Scientist: How does the starting antibody Fv sit on bacterial ribosomal protein uL29?

Target: MDMTEIRQFNIEELLSKLKETRKEHMDLRFKKASMQLSDTTQIKKIKKDIARLETRLTELRFLKGDNDDASK

Starting design: VH: EVQLVESGGGLVQPGGSLRLSCATSGYPFSKWSVHWVRQAPGKGLEWVASINSNDGSTNYNQRFKGRFTISLDKSKRTAYLQMNSLRAEDTAVYYCASSVFNLMEYWGQGTLVTVSS VL: DIQMTQSPSSLSASVGDRVTITCRASQSVKRKKVDYLHWYQQKPGKAPKVLISYASMLQSGVPSRFSGSGSGTDFTLTISSLQPEDFATYYCQHSKDTPWTFGQGTKVEIK

In silico complex, binder last:
Amino acid sequence: MDMTEIRQFNIEELLSKLKETRKEHMDLRFKKASMQLSDTTQIKKIKKDIARLETRLTELRFLKGDNDDASK
Amino acid sequence: EVQLVESGGGLVQPGGSLRLSCATSGYPFSKWSVHWVRQAPGKGLEWVASINSNDGSTNYNQRFKGRFTISLDKSKRTAYLQMNSLRAEDTAVYYCASSVFNLMEYWGQGTLVTVSS
Amino acid sequence: DIQMTQSPSSLSASVGDRVTITCRASQSVKRKKVDYLHWYQQKPGKAPKVLISYASMLQSGVPSRFSGSGSGTDFTLTISSLQPEDFATYYCQHSKDTPWTFGQGTKVEIK
Repeated sequence: MDMTEIRQFNIEELLSKLKETRKEHMDLRFKKASMQLSDTTQIKKIKKDIARLETRLTELRFLKGDNDDASK
Repeated sequence: EVQLVESGGGLVQPGGSLRLSCATSGYPFSKWSVHWVRQAPGKGLEWVASINSNDGSTNYNQRFKGRFTISLDKSKRTAYLQMNSLRAEDTAVYYCASSVFNLMEYWGQGTLVTVSS
Repeated sequence: DIQMTQSPSSLSASVGDRVTITCRASQSVKRKKVDYLHWYQQKPGKAPKVLISYASMLQSGVPSRFSGSGSGTDFTLTISSLQPEDFATYYCQHSKDTPWTFGQGTKVEIK
């Protein structure tokens, strides 16, 4: 997943994607610890995706995000 | 550095009025909302009101029945809480906080309002 | 209106203990797949500080011994190994729609 794709997410899509990707990371780590993971490069790839998503979240929340309406 | 500074607290008699101020700095003010949250001595947190600094829309906790009014001066980057018809149960520390995407991330130090004879 | 109920209201624990605090919402706090549920720490005389946002996201600078879990109506804050600086009052709070509401708080004290 590259930054071009990530920049298209709104804040709710980004938060949802982060939750999913962190769960996938935990599942991959469990598989590695249980000797069930044959391609460990997946862990490195998922860690990079999490870092990119977190970077974008910081940008949206502080530098470029629109204010949210409390009623929504 | 993001800063929120409340002012205007003090001692007031029941039935009186008080205006609190929340001066903000260090973030793009027009993209964030400002909130008031209060805490009575020894009690929990209670959300009071918010104002969206982009479109000026407001929301209120109906518990205060229109006695409190939140407003905004964009040129001063300052929000206000006008409190009227004050009662002893309004005695609390009043915090302002700023939010984006429904998260109150930054908070001021609070200002004490005491309503007593 | 959505009511937030925390349990317990207080607890005593020792340094190194695992601490679990629960929060229940009277209605779902989820919108568009996001749980608008946040956890705060408050020390005496200080403003609240966000620890966990959107149910499970650790805020910057918050130690990894803090974690949040749950979805919809039932949420948990966990401190895996309590440290001296963690003795405080903890609040959950929802921001799905107005009014925003807090749980009553959980005071964590030294045993």

Colleague: Numbering each chain sequentially, the heavy chain covers target I11, R61, F62 and G65, with heavy E105 forming a salt bridge to R61. The light chain meets target E12, L15, K19 and L57. All structures and binding effects here are computed estimates, not measurements.

Scientist: What do heavy K31I, W32R and D55S do?

Colleague: They are predicted to be helpful, and this becomes the parent, the design the next step builds on. Heavy K31 touches only target G65, whereas isoleucine lies along F62 through G65 and forms a backbone hydrogen bond with D66. That broader fit may outweigh heavy R32 and Y27 giving up packing against target F62. Heavy 55 makes no lasting contact either way.

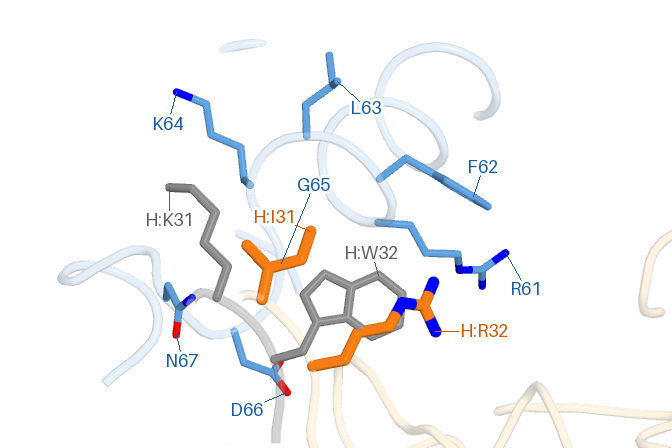
Heavy K31I and W32R beside target R61 through N67, with old side chains gray, new ones orange and target residues blue. These views use one predicted model apiece and draw its polar contacts as dashes; the text goes by what most predictions agree on, which may be fewer bonds.

Scientist: And heavy V34T with light K30I?

Colleague: The modelled interaction gets stronger, so both carry forward. Neither position holds the target before or after. Heavy P28 now rests against target F62, suggesting an indirect effect.

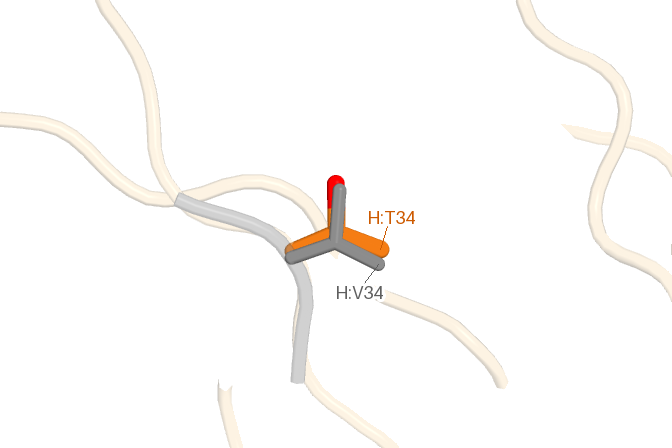
Heavy V34T, with no target residue near enough to draw.

Scientist: What about heavy S50Y, N59Y and L103W?

Colleague: They are predicted to be very damaging. In the parent, heavy N59 rests on target S71, heavy L103 grazes target R61, and heavy S50 makes no contact. Three larger aromatics may crowd the site, but the variant cannot be reliably placed.

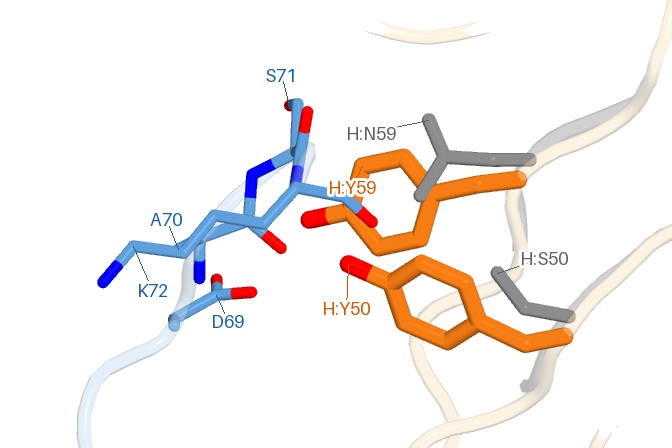
Heavy N59Y and S50Y overlaid on the parent's pose, near target D69 through K72.

Scientist: Heavy N52Q, N59Q and E105T?

Colleague: The modelled interaction gets much weaker, and the pose becomes uncertain. Threonine cannot keep heavy E105's salt bridge to target R61, a plausible cost. The glutamines also lengthen side chains near target D66, D68 and S71.

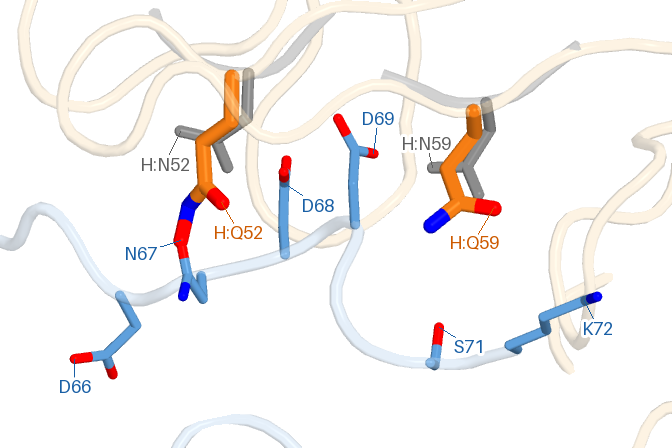
Heavy N52Q and N59Q near target D66, D68 and S71.

Scientist: How do heavy N102G and light T98L fare?

Colleague: This pair is predicted to be advantageous and joins the parent. Heavy 102 loses a faint touch on target D66, and light 98 stays clear of the target. Heavy R32 gains a hydrogen bond to the backbone of target R61. Perhaps glycine lets the loops settle, though neither swap is isolated.

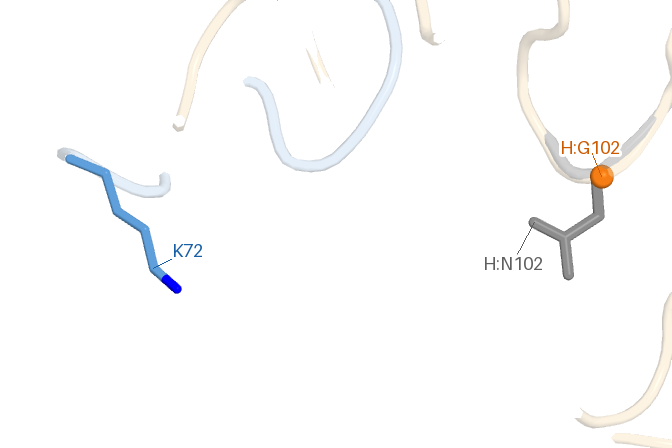
Heavy N102G with target K72.

Scientist: Next, heavy P28F, S57D and S99D?

Colleague: That step is predicted to be very harmful, leaving no dependable pose. It replaces the rigid proline lying against target F62 and puts an acid at heavy 99, near target D66, where repulsion is possible. Heavy S57 has no contact to lose.

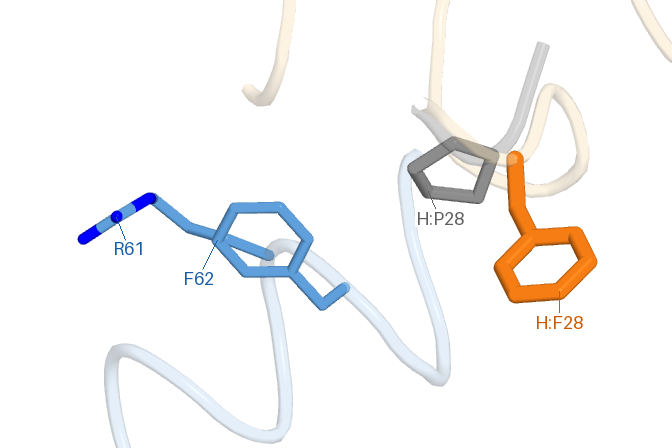
Heavy P28F overlaid on the parent's pose, beside target R61 and F62.

Scientist: What happens with heavy N54L and light S56G?

Colleague: The modelled interaction weakens sharply. Heavy 54 shifts from brushing target N67 to brushing D66, light 56 loses a faint touch on target K19, and heavy S33 gains a hydrogen bond to target D66. These small changes don't explain the drop.

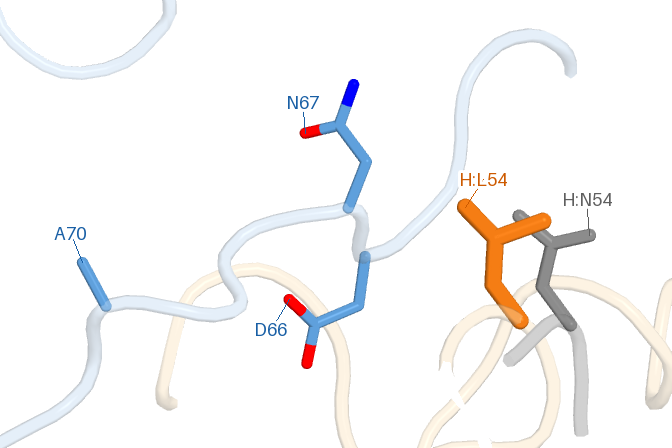
Heavy N54L near target D66, N67 and A70.

Scientist: And heavy S99K with light Y36N?

Colleague: They are predicted to be highly damaging, with no trustworthy placement. Lysine might seem to suit nearby target D66, but it needs more room than serine. Asparagine is probably too short to keep light Y36's hydrogen bond to target E12.

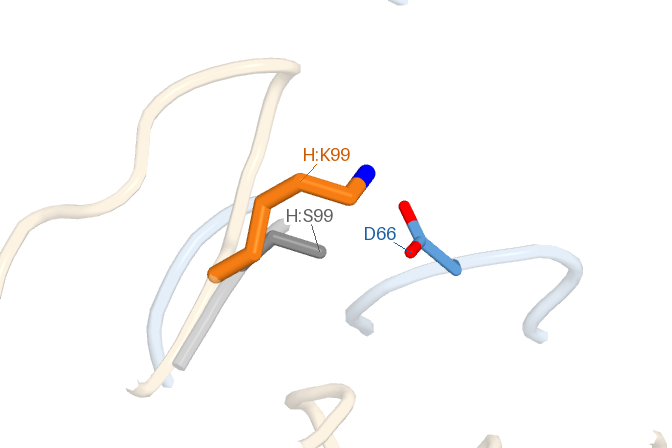
Heavy S99K overlaid on the parent's pose, near target D66.

Scientist: What about heavy S57D with light Y36F?

Colleague: The modelled interaction gets far weaker. Phenylalanine keeps the ring but lacks the hydroxyl, and the bond to target E12 disappears. Heavy I31 also slips off target F62, while heavy 57 remains out of contact. The hydroxyl likely matters, though the aspartate could contribute.

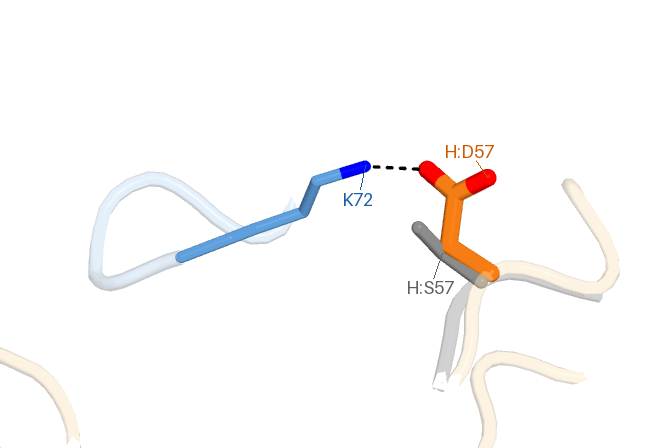
Heavy S57D with target K72.

Scientist: Heavy R32F and light M57Y?

Colleague: Together they are predicted to be very harmful. Light 57 extends from target L18 to L15, K19 and R22, and heavy S33, N52 and S55 gain hydrogen bonds to target D66 or D68. But phenylalanine cannot make heavy R32's bond to the target R61 backbone, and heavy I31 leaves target F62 through K64. Those losses seem to outweigh the gains.

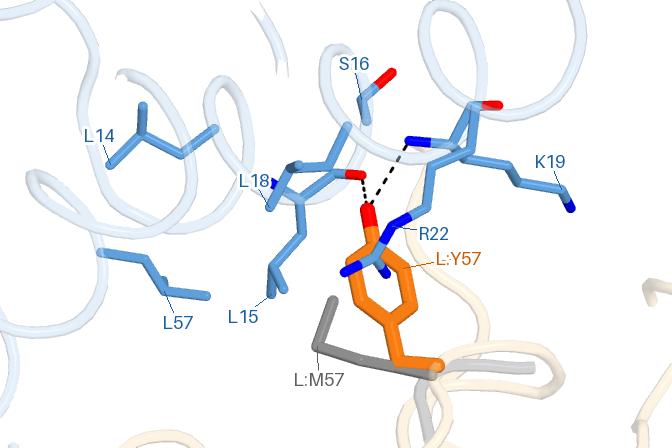
Light M57Y among target L15, L18, K19 and R22.

Scientist: How about heavy V100I and Y106I with light Y36R?

Colleague: Predicted binding falls steeply, and the pose is unresolved. In the parent, heavy V100 fits against target R61 and G65, and heavy Y106 skims target F62. Arginine could in principle pair with target E12, but charge may be no substitute for light Y36's shape.

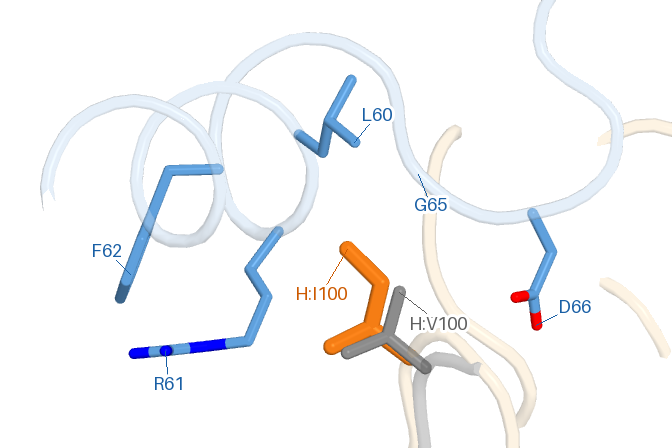
Heavy V100I overlaid on the parent's pose, near target R61 and G65.

Scientist: And heavy S55A with E105Q?

Colleague: This step is predicted to be harmful, though less severely. Alanine gains contact with target D68, and light L98 with target K72. Neutral glutamine, however, only brushes target R61, and heavy I31 loses target F62. The missing salt bridge is a likely cost.

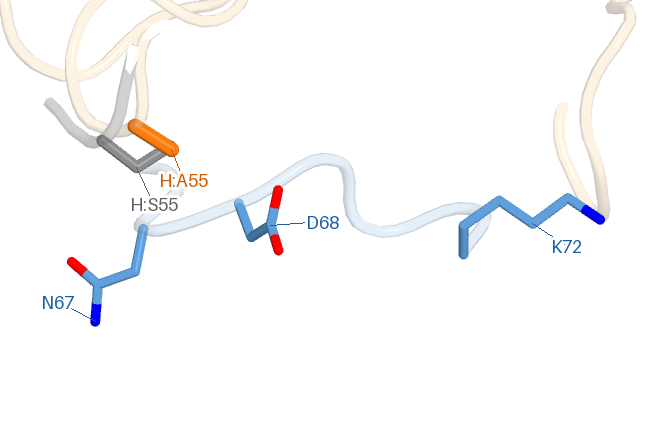
Heavy S55A near target N67, D68 and K72.

Scientist: What follows from heavy R32Q and F101W with light M57L?

Colleague: The modelled interaction becomes much weaker. Glutamine keeps the bond to the target R61 backbone, tryptophan still covers target I11, L60 and R61, and leucine still meets target L18. Yet heavy I31 again leaves target F62 through K64 as new bonds form to D66 and D68. Keeping heavy 32's hydrogen bond appears insufficient.

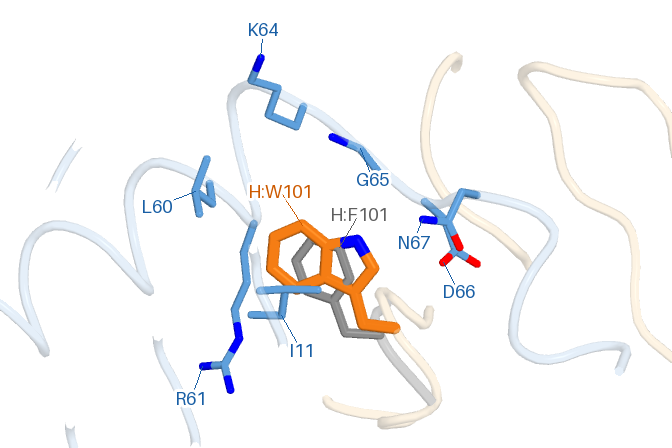
Heavy F101W among target I11, L60, R61, G65 and D66.

Scientist: Heavy R32V, V100I and F101Y?

Colleague: They are predicted to be severely damaging. Valine loses the bond to target R61, and isoleucine trades target G65 for D66. Tyrosine keeps target I11 but leaves L60, R61 and G65, perhaps because its hydroxyl suits that patch poorly. Heavy I31 also loses target L63 and K64.

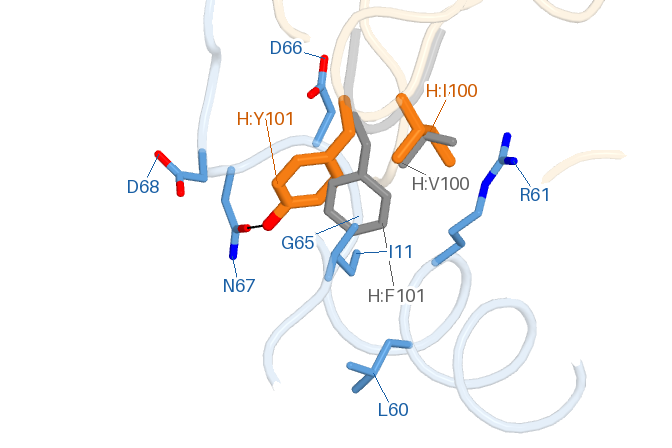
Heavy F101Y and V100I near target I11, L60, R61 and D66.

Scientist: And heavy F101V with light V34L?

Colleague: The modelled interaction is far weaker, with no reliable pose. Valine probably cannot span target I11, L60, R61 and G65 as the ring does, and leucine may crowd light V34's place against target E12 and L15.

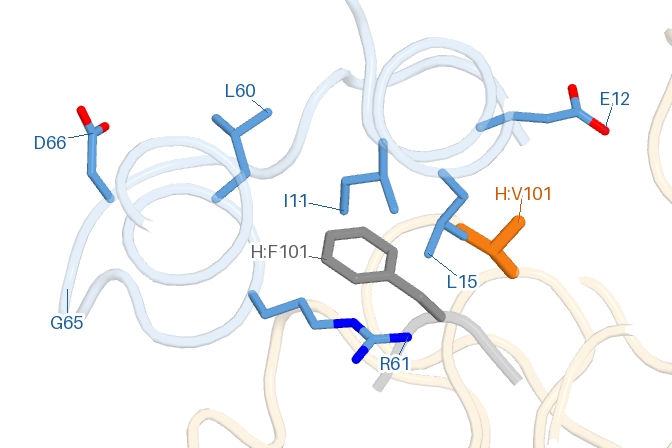
Heavy F101V near target I11, L60, R61 and G65.

Scientist: Which design comes out best?

Colleague: The parent carrying heavy K31I, W32R, V34T, D55S and N102G with light K30I and T98L. Its predicted interaction is much stronger than the starting one, though confidence in the interface is only moderate.

Final design: VH: EVQLVESGGGLVQPGGSLRLSCATSGYPFSIRSTHWVRQAPGKGLEWVASINSNSGSTNYNQRFKGRFTISLDKSKRTAYLQMNSLRAEDTAVYYCASSVFGLMEYWGQGTLVTVSS VL: DIQMTQSPSSLSASVGDRVTITCRASQSVIRKKVDYLHWYQQKPGKAPKVLISYASMLQSGVPSRFSGSGSGTDFTLTISSLQPEDFATYYCQHSKDLPWTFGQGTKVEIK

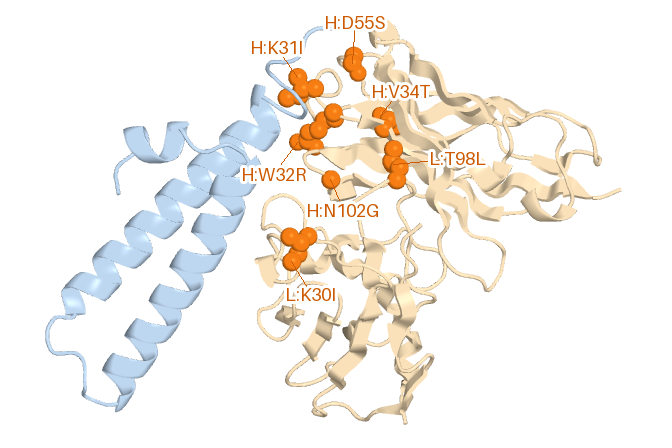
The final complex, with the target pale blue, the binder pale orange and changed side chains as orange spheres.

Scientist: So what does this target want?

Colleague: The predictions favor nonpolar packing around target I11 and L60 through G65, supplied by heavy P28, I31, V100 and F101. Target R61 suits an acid at heavy 105 and a backbone bond from heavy R32. On the light chain, they favor Y36's hydroxyl for target E12, with V34, Y54 and M57 covering target L15 and L18.

They disfavor losing those polar anchors, resizing heavy F101, or gaining bonds to target D66 and D68 at the expense of heavy I31's packing. Because swaps come in groups, each single preference remains an inference.